Substitutions in a nanobody against a methyltransferase-related protein

The target is a methylated-DNA-protein-cysteine methyltransferase related protein from Gammaproteobacteria.

Target sequence: MFTVIGAIPRGKVASYGQVARLAGFPNYARKVGQLLKHLPPESTLPWYRVVNSQRRISFASDSDKFQEQKQRLEAEGVTFSGTNLIAKQCFWE

Starting nanobody, numbered sequentially along the chain: QVQLVESGGGLVQAGGSLRLSCAASGSLTNILMMGWYRQAPGKQRELVAAIFLDGDIGYADSVKGRFTLSRDNAKNTVYLQMNSLKPEDTAVYYCNVYKDRDYWGQGTQVTVSS

Predicted structure:
Amino acid sequence: MFTVIGAIPRGKVASYGQVARLAGFPNYARKVGQLLKHLPPESTLPWYRVVNSQRRISFASDSDKFQEQKQRLEAEGVTFSGTNLIAKQCFWE
Amino acid sequence: QVQLVESGGGLVQAGGSLRLSCAASGSLTNILMMGWYRQAPGKQRELVAAIFLDGDIGYADSVKGRFTLSRDNAKNTVYLQMNSLKPEDTAVYYCNVYKDRDYWGQGTQVTVSS
């Protein structure tokens, strides 16, 4: 799972389900989300490149975590339509 | 630092069984995932079985029903019981722990002959 997340290119995103599928555990998308929630602060894993299957950041749009994830993605050239819809061409799949 | 020591690999006939062990030592707080990967010659390393933070255990479809992952919490050791072994199970088996990054053992060879 974590090797797949580390392989997501800069400027691209992947869904929790895609990460689970590429890791060989296709039914474990929720475990991907659980593991990312518990990453220690010193982790260099690009957790912000993982989004839901509807092309949206999973945090509430008024939360600090949403703004942090969005800012990190925009700094990499990821484009949003409106507030929380990531352009389809930014998906790694 | 996390150190991982695998044992239990070897040569076994098809239909046989092996039990792999992985003893973890060092800084063992906040382990998010622990388990086994394998790599056959010319193939990519693949996840075989893992225990997650919540205690759930997942298996690759190719080993489900034949392999059983278990943990001895008192010894910080995970075991992979491999039953009904097939030649396709021949690989180097690696213990893996994830906490802040991936930690790997040196690997143990499992060879299944017909």
């Amino acid at each position: 799972m974590f090797t797949v997340i580390g392989a997501i290119p800069r400027g691209k995103v992947a869904s929790y389900g895609q990460v689970a599928r590429l890791a060989g555990f296709p039914n474990y998308a929720r475990k991907v989300g659980q593991l990312l929630k518990h990453l220690p602060p010193e982790s260099t894993l690009p957790w912000y490149r993982v989004v839901n299957s509807q092309r949206r950041i999973s945090f509430a749009s008024d939360s600090d975590k949403f703004q942090e994830q969005k800012q990190r993605l925009e700094a990499e050239g990821v484009t949003f339509s409106g507030t929380n819809l990531i352009a389809k061409q930014c998906f790694w799949e | 630092q996390v150190q991982l020591v695998e044992s239990g690999g070897g040569l076994v006939q098809a239909g046989g069984s092996l039990r792999l062990s992985c003893a973890a030592s060092g800084s063992l707080t906040n382990i998010l995932m622990m388990g086994w990967y394998r790599q056959a010659p010319g193939k990519q390393r693949e996840l075989v079985a893992a225990i997650f933070l919540d205690g759930d255990i997942g298996y690759a479809d190719s080993v489900k029903g034949r392999f059983t992952l278990s943990r001895d919490n008192a010894k910080n050791t995970v075991y992979l019981q491999m039953n009904s072994l097939k030649p396709e199970d021949t690989a180097v088996y690696y213990c893996n722990v994830y906490k802040d990054r991936d930690y790997w053992g040196q690997g143990t060879q499992v060879t299944v002959s017909s």

All structures here are computer models, and the binding outcomes are predicted from them rather than measured.

The first design makes the substitution D54S in the nanobody's CDR2 and comes out behind the starting sequence in the prediction. D54 forms a salt bridge with target K31 and a hydrogen bond to target Q34, whereas the serine variant cannot be placed reliably on the target. Serine is shorter and uncharged, so the likely cost is the charge pairing with the lysine. The starting sequence remains the current lead.

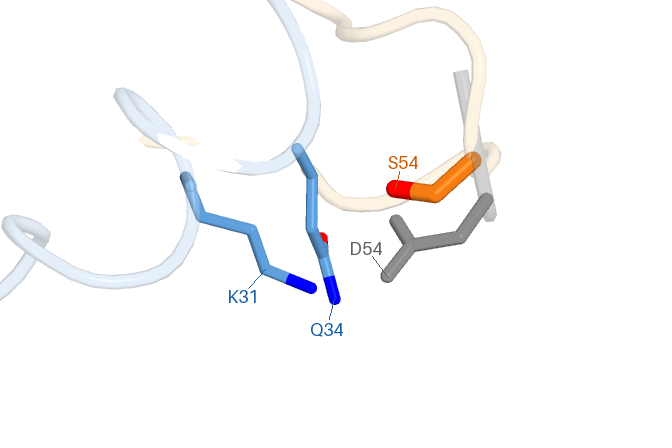
Binder substitution D54S near target K31 and Q34, with the old side chain in gray, the new one in orange and target residues in blue. In every panel, a dashed line is a polar contact in that particular model; only those that persist from model to model count as bonds in the text.

Next door in CDR2, L53N is predicted to be harmful. The leucine rests against H38 in a target helix, and with asparagine the position of the nanobody becomes uncertain. The two side chains are similar in size, which suggests that this contact depends on a nonpolar surface that an amide cannot supply. L53 is kept.

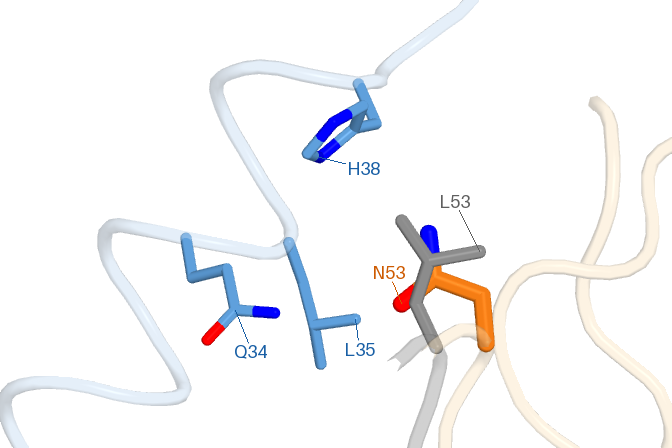
Binder substitution L53N beside target Q34, L35 and H38.

With D100P in CDR3, predicted binding is reduced. D100 lies close to target E42, and separating two negative charges might seem useful, but the proline variant yields no dependable model of the complex. Proline also restricts the backbone and removes its amide hydrogen, which may disturb the loop by more than any relief of repulsion is worth. The current lead is unchanged.

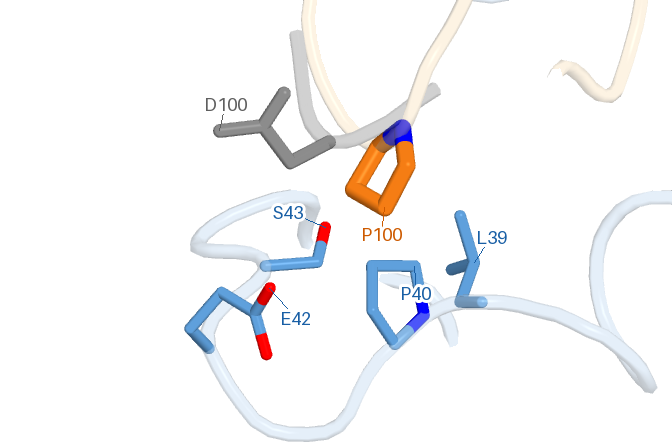
Binder substitution D100P, laid onto the earlier design's pose, with target L39, P40, E42 and S43.

Y59L, at the end of CDR2, is expected to enhance affinity. The tyrosine only grazes target F25 and Y28, and the leucine keeps just a faint contact with F25. Elsewhere, binder L53 gains a contact with target L35. The smaller side chain may let the loop settle a little differently, although the contacts at position 59 do not themselves explain the gain. This design becomes the current lead.

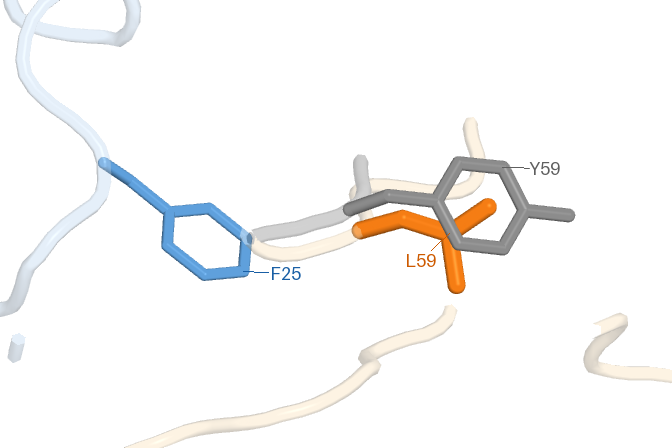
Binder substitution Y59L near target F25.

A design combining L32T in CDR1, F52L in CDR2 and D100P in CDR3 falls far behind in the prediction, with no clear binding arrangement. In the current lead, L32 lies against target F2, H38 and L39, while F52 spans target M1, F25, Y28, K31 and L35. D100 now only brushes target P40 and S43. Shrinking two well-engaged hydrophobic side chains could weaken the center of the interface, but proline was already unfavorable alone, and the blame cannot be divided. None of the three is retained.

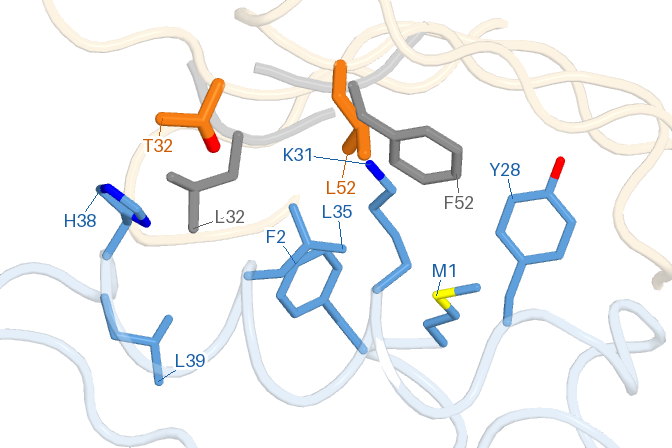
Binder substitutions F52L and L32T, laid onto the earlier design's pose, with target M1, F2, Y28, K31, L35, H38 and L39.

On its own, D100Y is expected to reduce affinity sharply. The aspartate has only slight contact with target P40 and S43, yet replacing it with tyrosine leaves the complex without a trustworthy model. Those light contacts do not account for so large a loss. The current lead keeps D100.

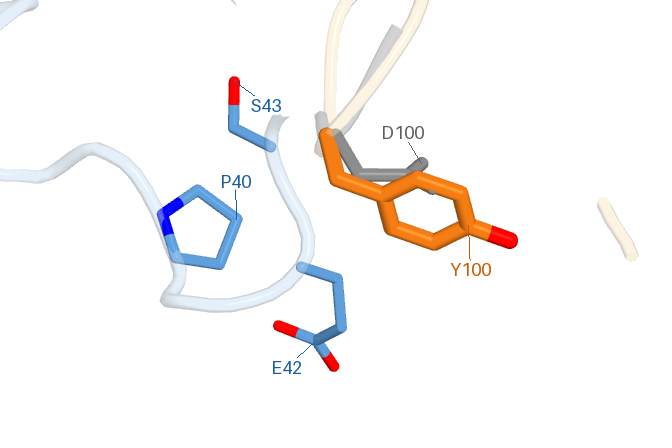
Binder substitution D100Y near target P40, E42 and S43.

The CDR1 substitution M33Q outperforms the current lead by a wide margin in silico. Methionine lies against target F2, and glutamine preserves that contact while adding a hydrogen bond to the backbone of target M1. New contacts also appear between binder Y37 and target T3, binder L53 and target Q34, and binder A60 and target F25. Glutamine has roughly the reach of methionine but ends in a polar amide, so it plausibly anchors the start of the target chain and helps the surrounding surfaces meet. The current lead now carries M33Q and Y59L.

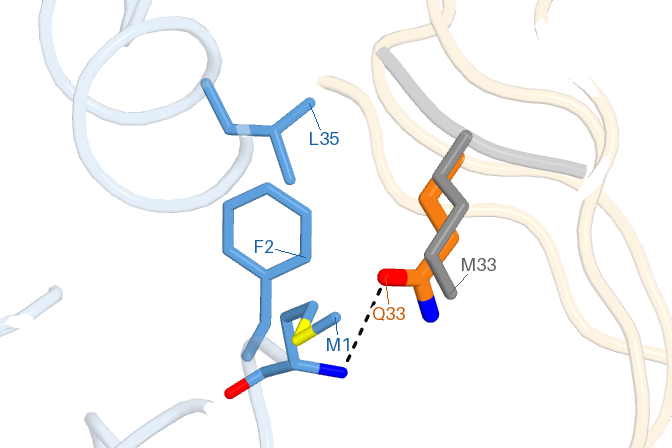
Binder substitution M33Q with target M1, F2 and L35.

Together, L32F, I57Y and Y98Q are predicted to be very harmful, and the model no longer settles on a binding position. Before the change, binder L32 contacts target F2, H38 and L39, and I57 in CDR2 just reaches target Y28. Y98 in CDR3 lies against target F2 and L39 and hydrogen bonds to target S43. Phenylalanine may crowd the space that leucine fills, and glutamine gives up an aromatic surface, but no single substitution is isolated. The design is set aside.

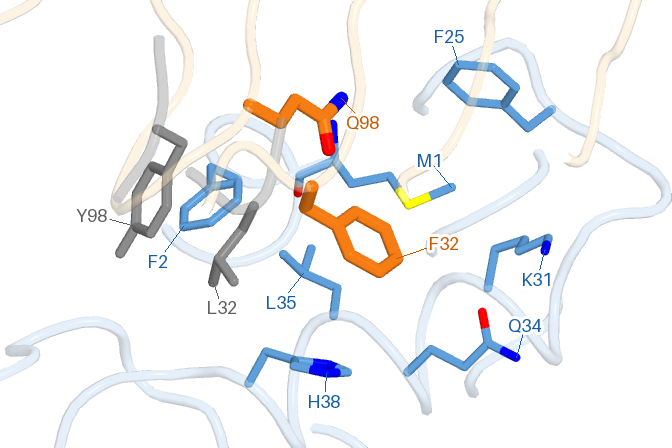
Binder substitutions L32F and Y98Q with target M1, F2, F25, K31, Q34, L35 and H38.

Predicted binding is essentially unchanged by G55E in CDR2. Neither glycine nor glutamate makes a lasting contact with the target. Although the neighboring binder residues D54 and D56 both pair with target K31, an extra negative charge here finds no partner. The current lead retains G55.

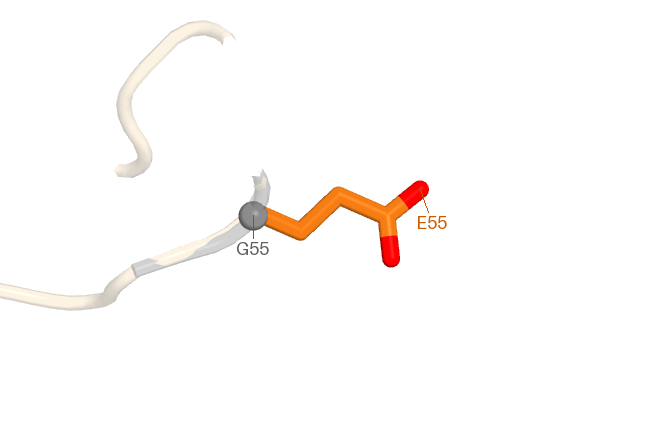
Binder substitution G55E, with no target residue close enough to be drawn.

Y98W underperforms badly in silico. Tryptophan keeps the tyrosine's contacts with target F2 and L39 and also reaches target L45, but it loses the hydrogen bond to target S43. Elsewhere, binder F52 gains contact with target F25, and the backbone of binder I57 hydrogen bonds to target Y28. However, the contacts that arrived with M33Q, from binder Y37, L53 and A60 to target T3, Q34 and F25 respectively, disappear. The larger ring seems to shift the whole nanobody, so that even a substitution between aromatic residues can be costly. Y98 stays.

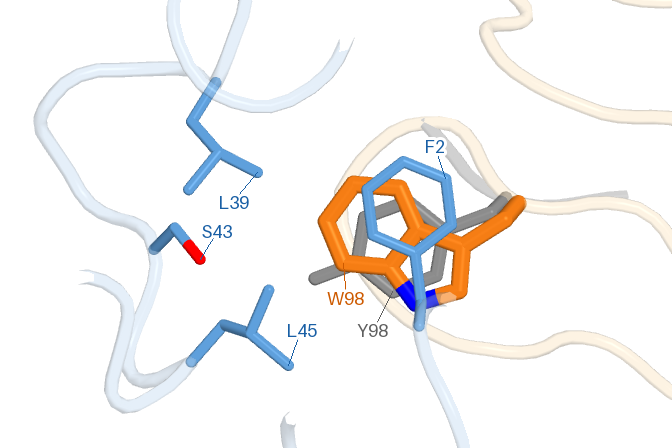
Binder substitution Y98W with target F2, L39, S43 and L45.

The combination of L59N, K99L and D100Y comes out ahead in the prediction. Position 59 remains in marginal contact with target F25, as does position 99 in CDR3 with target P40. The visible difference is at position 100, where the backbone hydrogen bond that D100 makes to target S43 in the current lead is preserved, and the tyrosine adds contacts with target P40, E42 and S43. An uncharged ring plausibly suits this loop, since it can cover the proline without repelling the glutamate.

Yet D100Y alone was strongly unfavorable in an earlier background, which lacked Q33, N59 and L99. Its effect apparently depends on context, and the gain belongs to the three substitutions as a group. All three join M33Q in the new current lead.

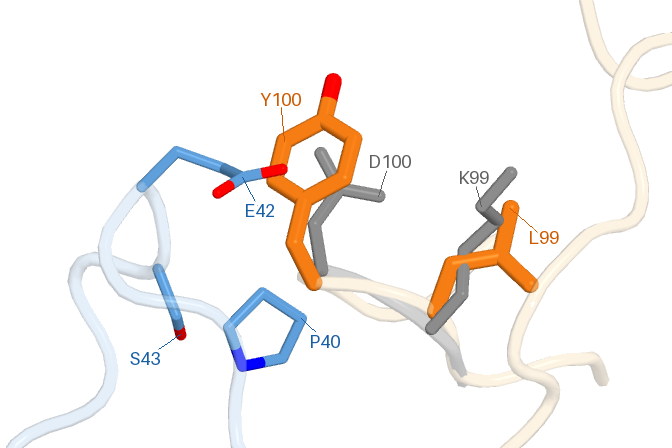
Binder substitutions D100Y and K99L near target P40, E42 and S43.

Introducing L32V, F52L and Y98H greatly reduces predicted binding, and no reliable complex emerges. Each replaces a well-engaged side chain with a smaller one. Binder L32 and Y98 share target F2 and L39, while F52 contacts target M1, Y28, K31 and L35. Loss of hydrophobic surface is a reasonable explanation, perhaps along with loss of the tyrosine's hydrogen bond to target S43, though the separate effects are unknown. The current lead stands.

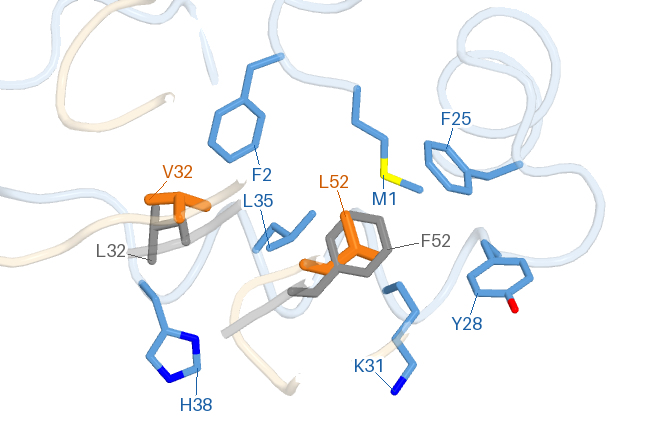
Binder substitutions F52L and L32V with target M1, F2, F25, Y28, K31, L35 and H38.

D56T in CDR2 is predicted to be harmless, with no clear benefit. The aspartate lies against target K31 and forms a salt bridge with it, whereas threonine offers the lysine a hydrogen bond. Binder L53 also loses contact with target Q34 and L35. A neutral polar partner appears sufficient at position 56, perhaps because binder D54 still supplies a negative charge. The substitution is not carried forward.

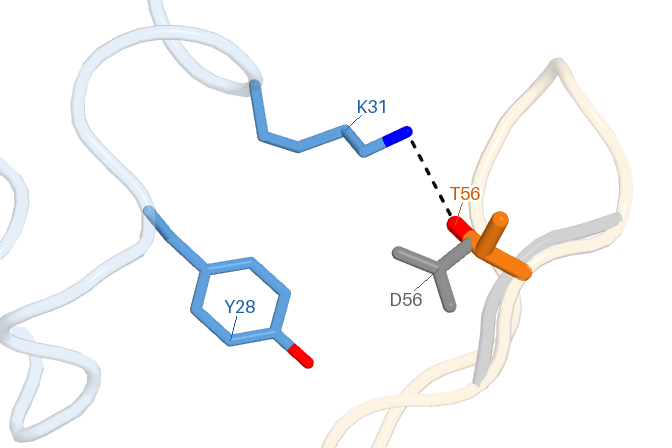
Binder substitution D56T near target Y28 and K31.

A design with F52A, D54E and N59D comes out far behind in the prediction and cannot be positioned with any certainty. Alanine removes the ring that contacts target M1, Y28, K31 and L35. Glutamate lengthens the side chain that pairs with target K31, and aspartate puts a charge at the fringe of target F25. The missing ring is the most obvious suspect, but F52A is not tested alone. All three are discarded.

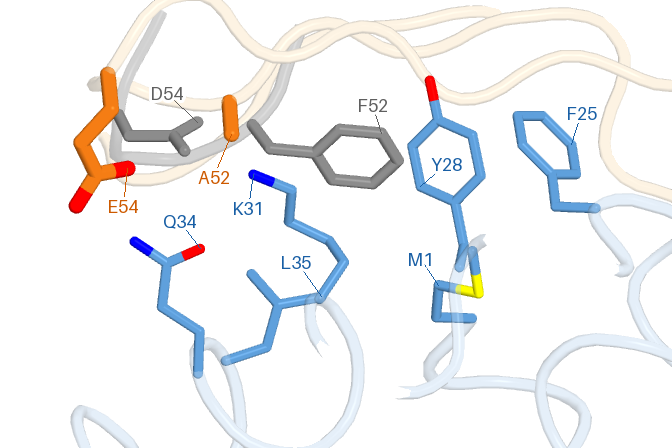
Binder substitutions F52A and D54E, laid onto the earlier design's pose, with target M1, F25, Y28, K31, Q34 and L35.

L32F, Y98R and Y100D together are expected to reduce affinity severely, leaving the binding geometry unresolved. Phenylalanine adds bulk where binder L32 meets target F2, H38 and L39, and arginine brings a charge to the nonpolar contact that Y98 makes with F2 and L39. Aspartate at position 100 removes the ring lying along target P40, E42 and S43. Any of these could contribute, and the current lead is kept.

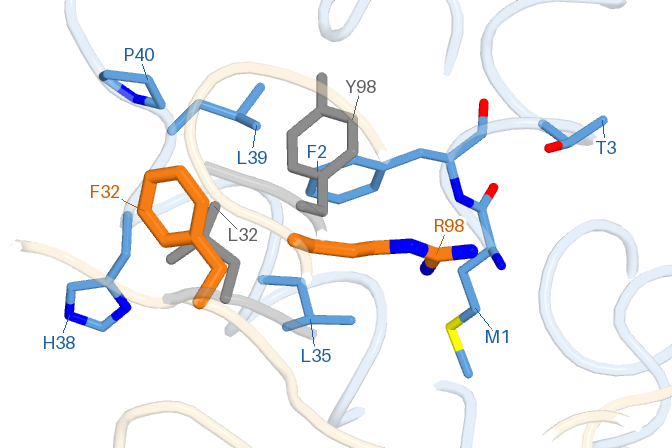
Binder substitutions L32F and Y98R with target M1, F2, T3, L35, H38, L39 and P40.

Predicted binding also drops steeply with D56Y, G58D and D102T, for which no convincing complex is found. In the current lead, D56 pairs with target K31, G58 in CDR2 skims target F25 and Y28, and D102 in CDR3 skims target F2 and T3. Since threonine is tolerated at position 56, loss of that charge is unlikely to be the whole explanation. The bulky tyrosine, or an aspartate where glycine faces aromatic rings, may fit poorly. None is adopted.

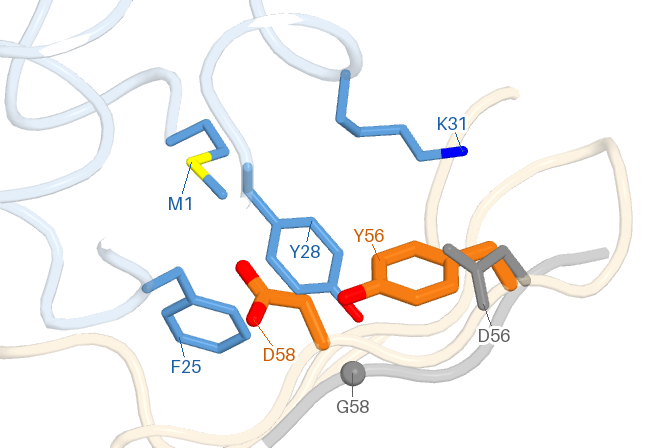
Binder substitutions D56Y and G58D, laid onto the earlier design's pose, with target M1, F25, Y28 and K31.

D54E by itself performs about as well as the current lead in silico. Glutamate keeps the salt bridge with target K31 and adds both a hydrogen bond and close contact with target Q34, while binder D56 loses its packing against K31. Set beside the unfavorable D54S, this suggests that charge matters more than exact length at position 54. It also makes D54E an unlikely sole cause of the loss seen when it accompanied F52A and N59D. The current lead retains D54.

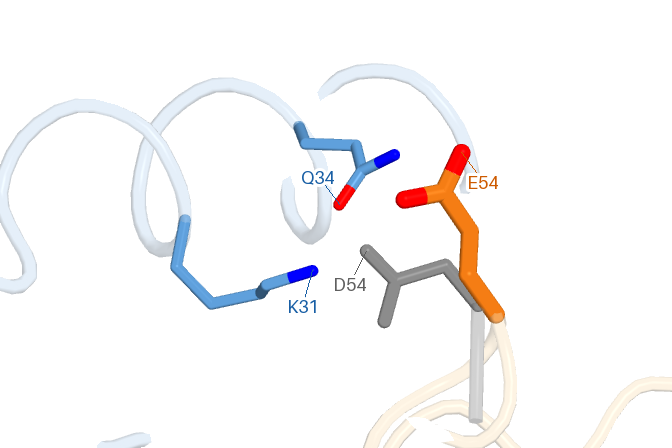
Binder substitution D54E with target K31 and Q34.

The set L53I, D54N and Y98L is predicted to be strongly harmful, and the nanobody's placement becomes unreliable. Isoleucine reshapes the side chain that lies along target Q34, L35 and H38. Asparagine removes the charge that pairs with target K31, and leucine lacks both the ring that meets target F2 and L39 and the hydroxyl available to target S43. The result agrees with the sensitivity of these positions to single substitutions, without showing which matters most. The design is not kept.

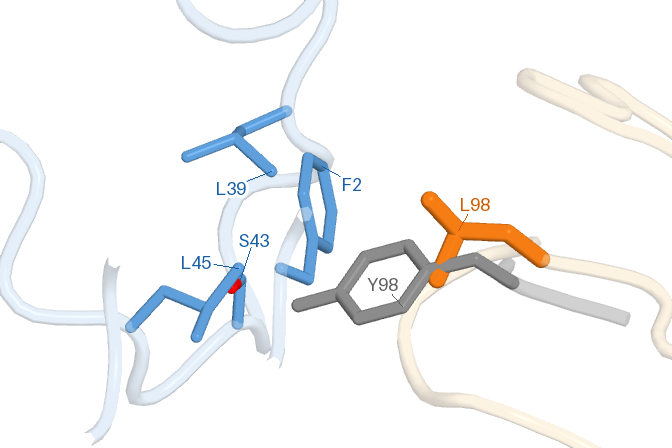
Binder substitution Y98L with target F2, L39, S43 and L45.

The best design overall carries M33Q, Y59N, K99L and D100Y. It comes out far ahead of the starting nanobody in the prediction, and its interface is modeled with confidence.

Final sequence: QVQLVESGGGLVQAGGSLRLSCAASGSLTNILQMGWYRQAPGKQRELVAAIFLDGDIGNADSVKGRFTLSRDNAKNTVYLQMNSLKPEDTAVYYCNVYLYRDYWGQGTQVTVSS

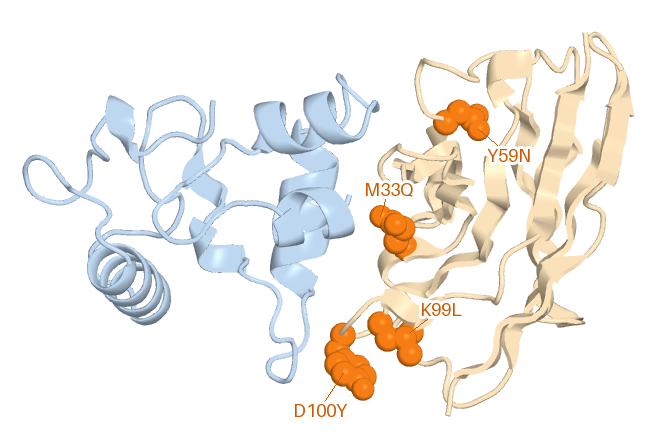
The whole final complex, with the target in pale blue, the binder in pale orange and the side chains that differ from the start as orange spheres.

Against this target, the predictions favor a closely fitted hydrophobic center with well-placed polar partners. Binder L32 and Y98 cover target F2 and L39, F52 lies among target M1, Y28, K31 and L35, and L53 follows the target helix at Q34, L35 and H38. Single substitutions support leucine over asparagine at 53 and tyrosine over tryptophan at 98, while the case for keeping L32 and F52 rests on combined changes. The binder framework extends the modeled interface, with Y37 and W104 against target T3, L47 and A60 against target F25, and D61 at target G24 and P26.

The clearest predicted gain comes from glutamine at binder position 33, which hydrogen bonds to the backbone of target M1. Target K31 is best served by an acidic residue at binder position 54, either aspartate or glutamate, while position 56 accepts aspartate or threonine. Tyrosine at 100 suits the target loop from P40 to S43, but is favored only in the design that also has Q33, N59 and L99. An added negative charge at 55 brings nothing. The predictions argue against proline at 100, removing the charge at 54, making 53 polar, and resizing the side chains at 32, 52 and 98.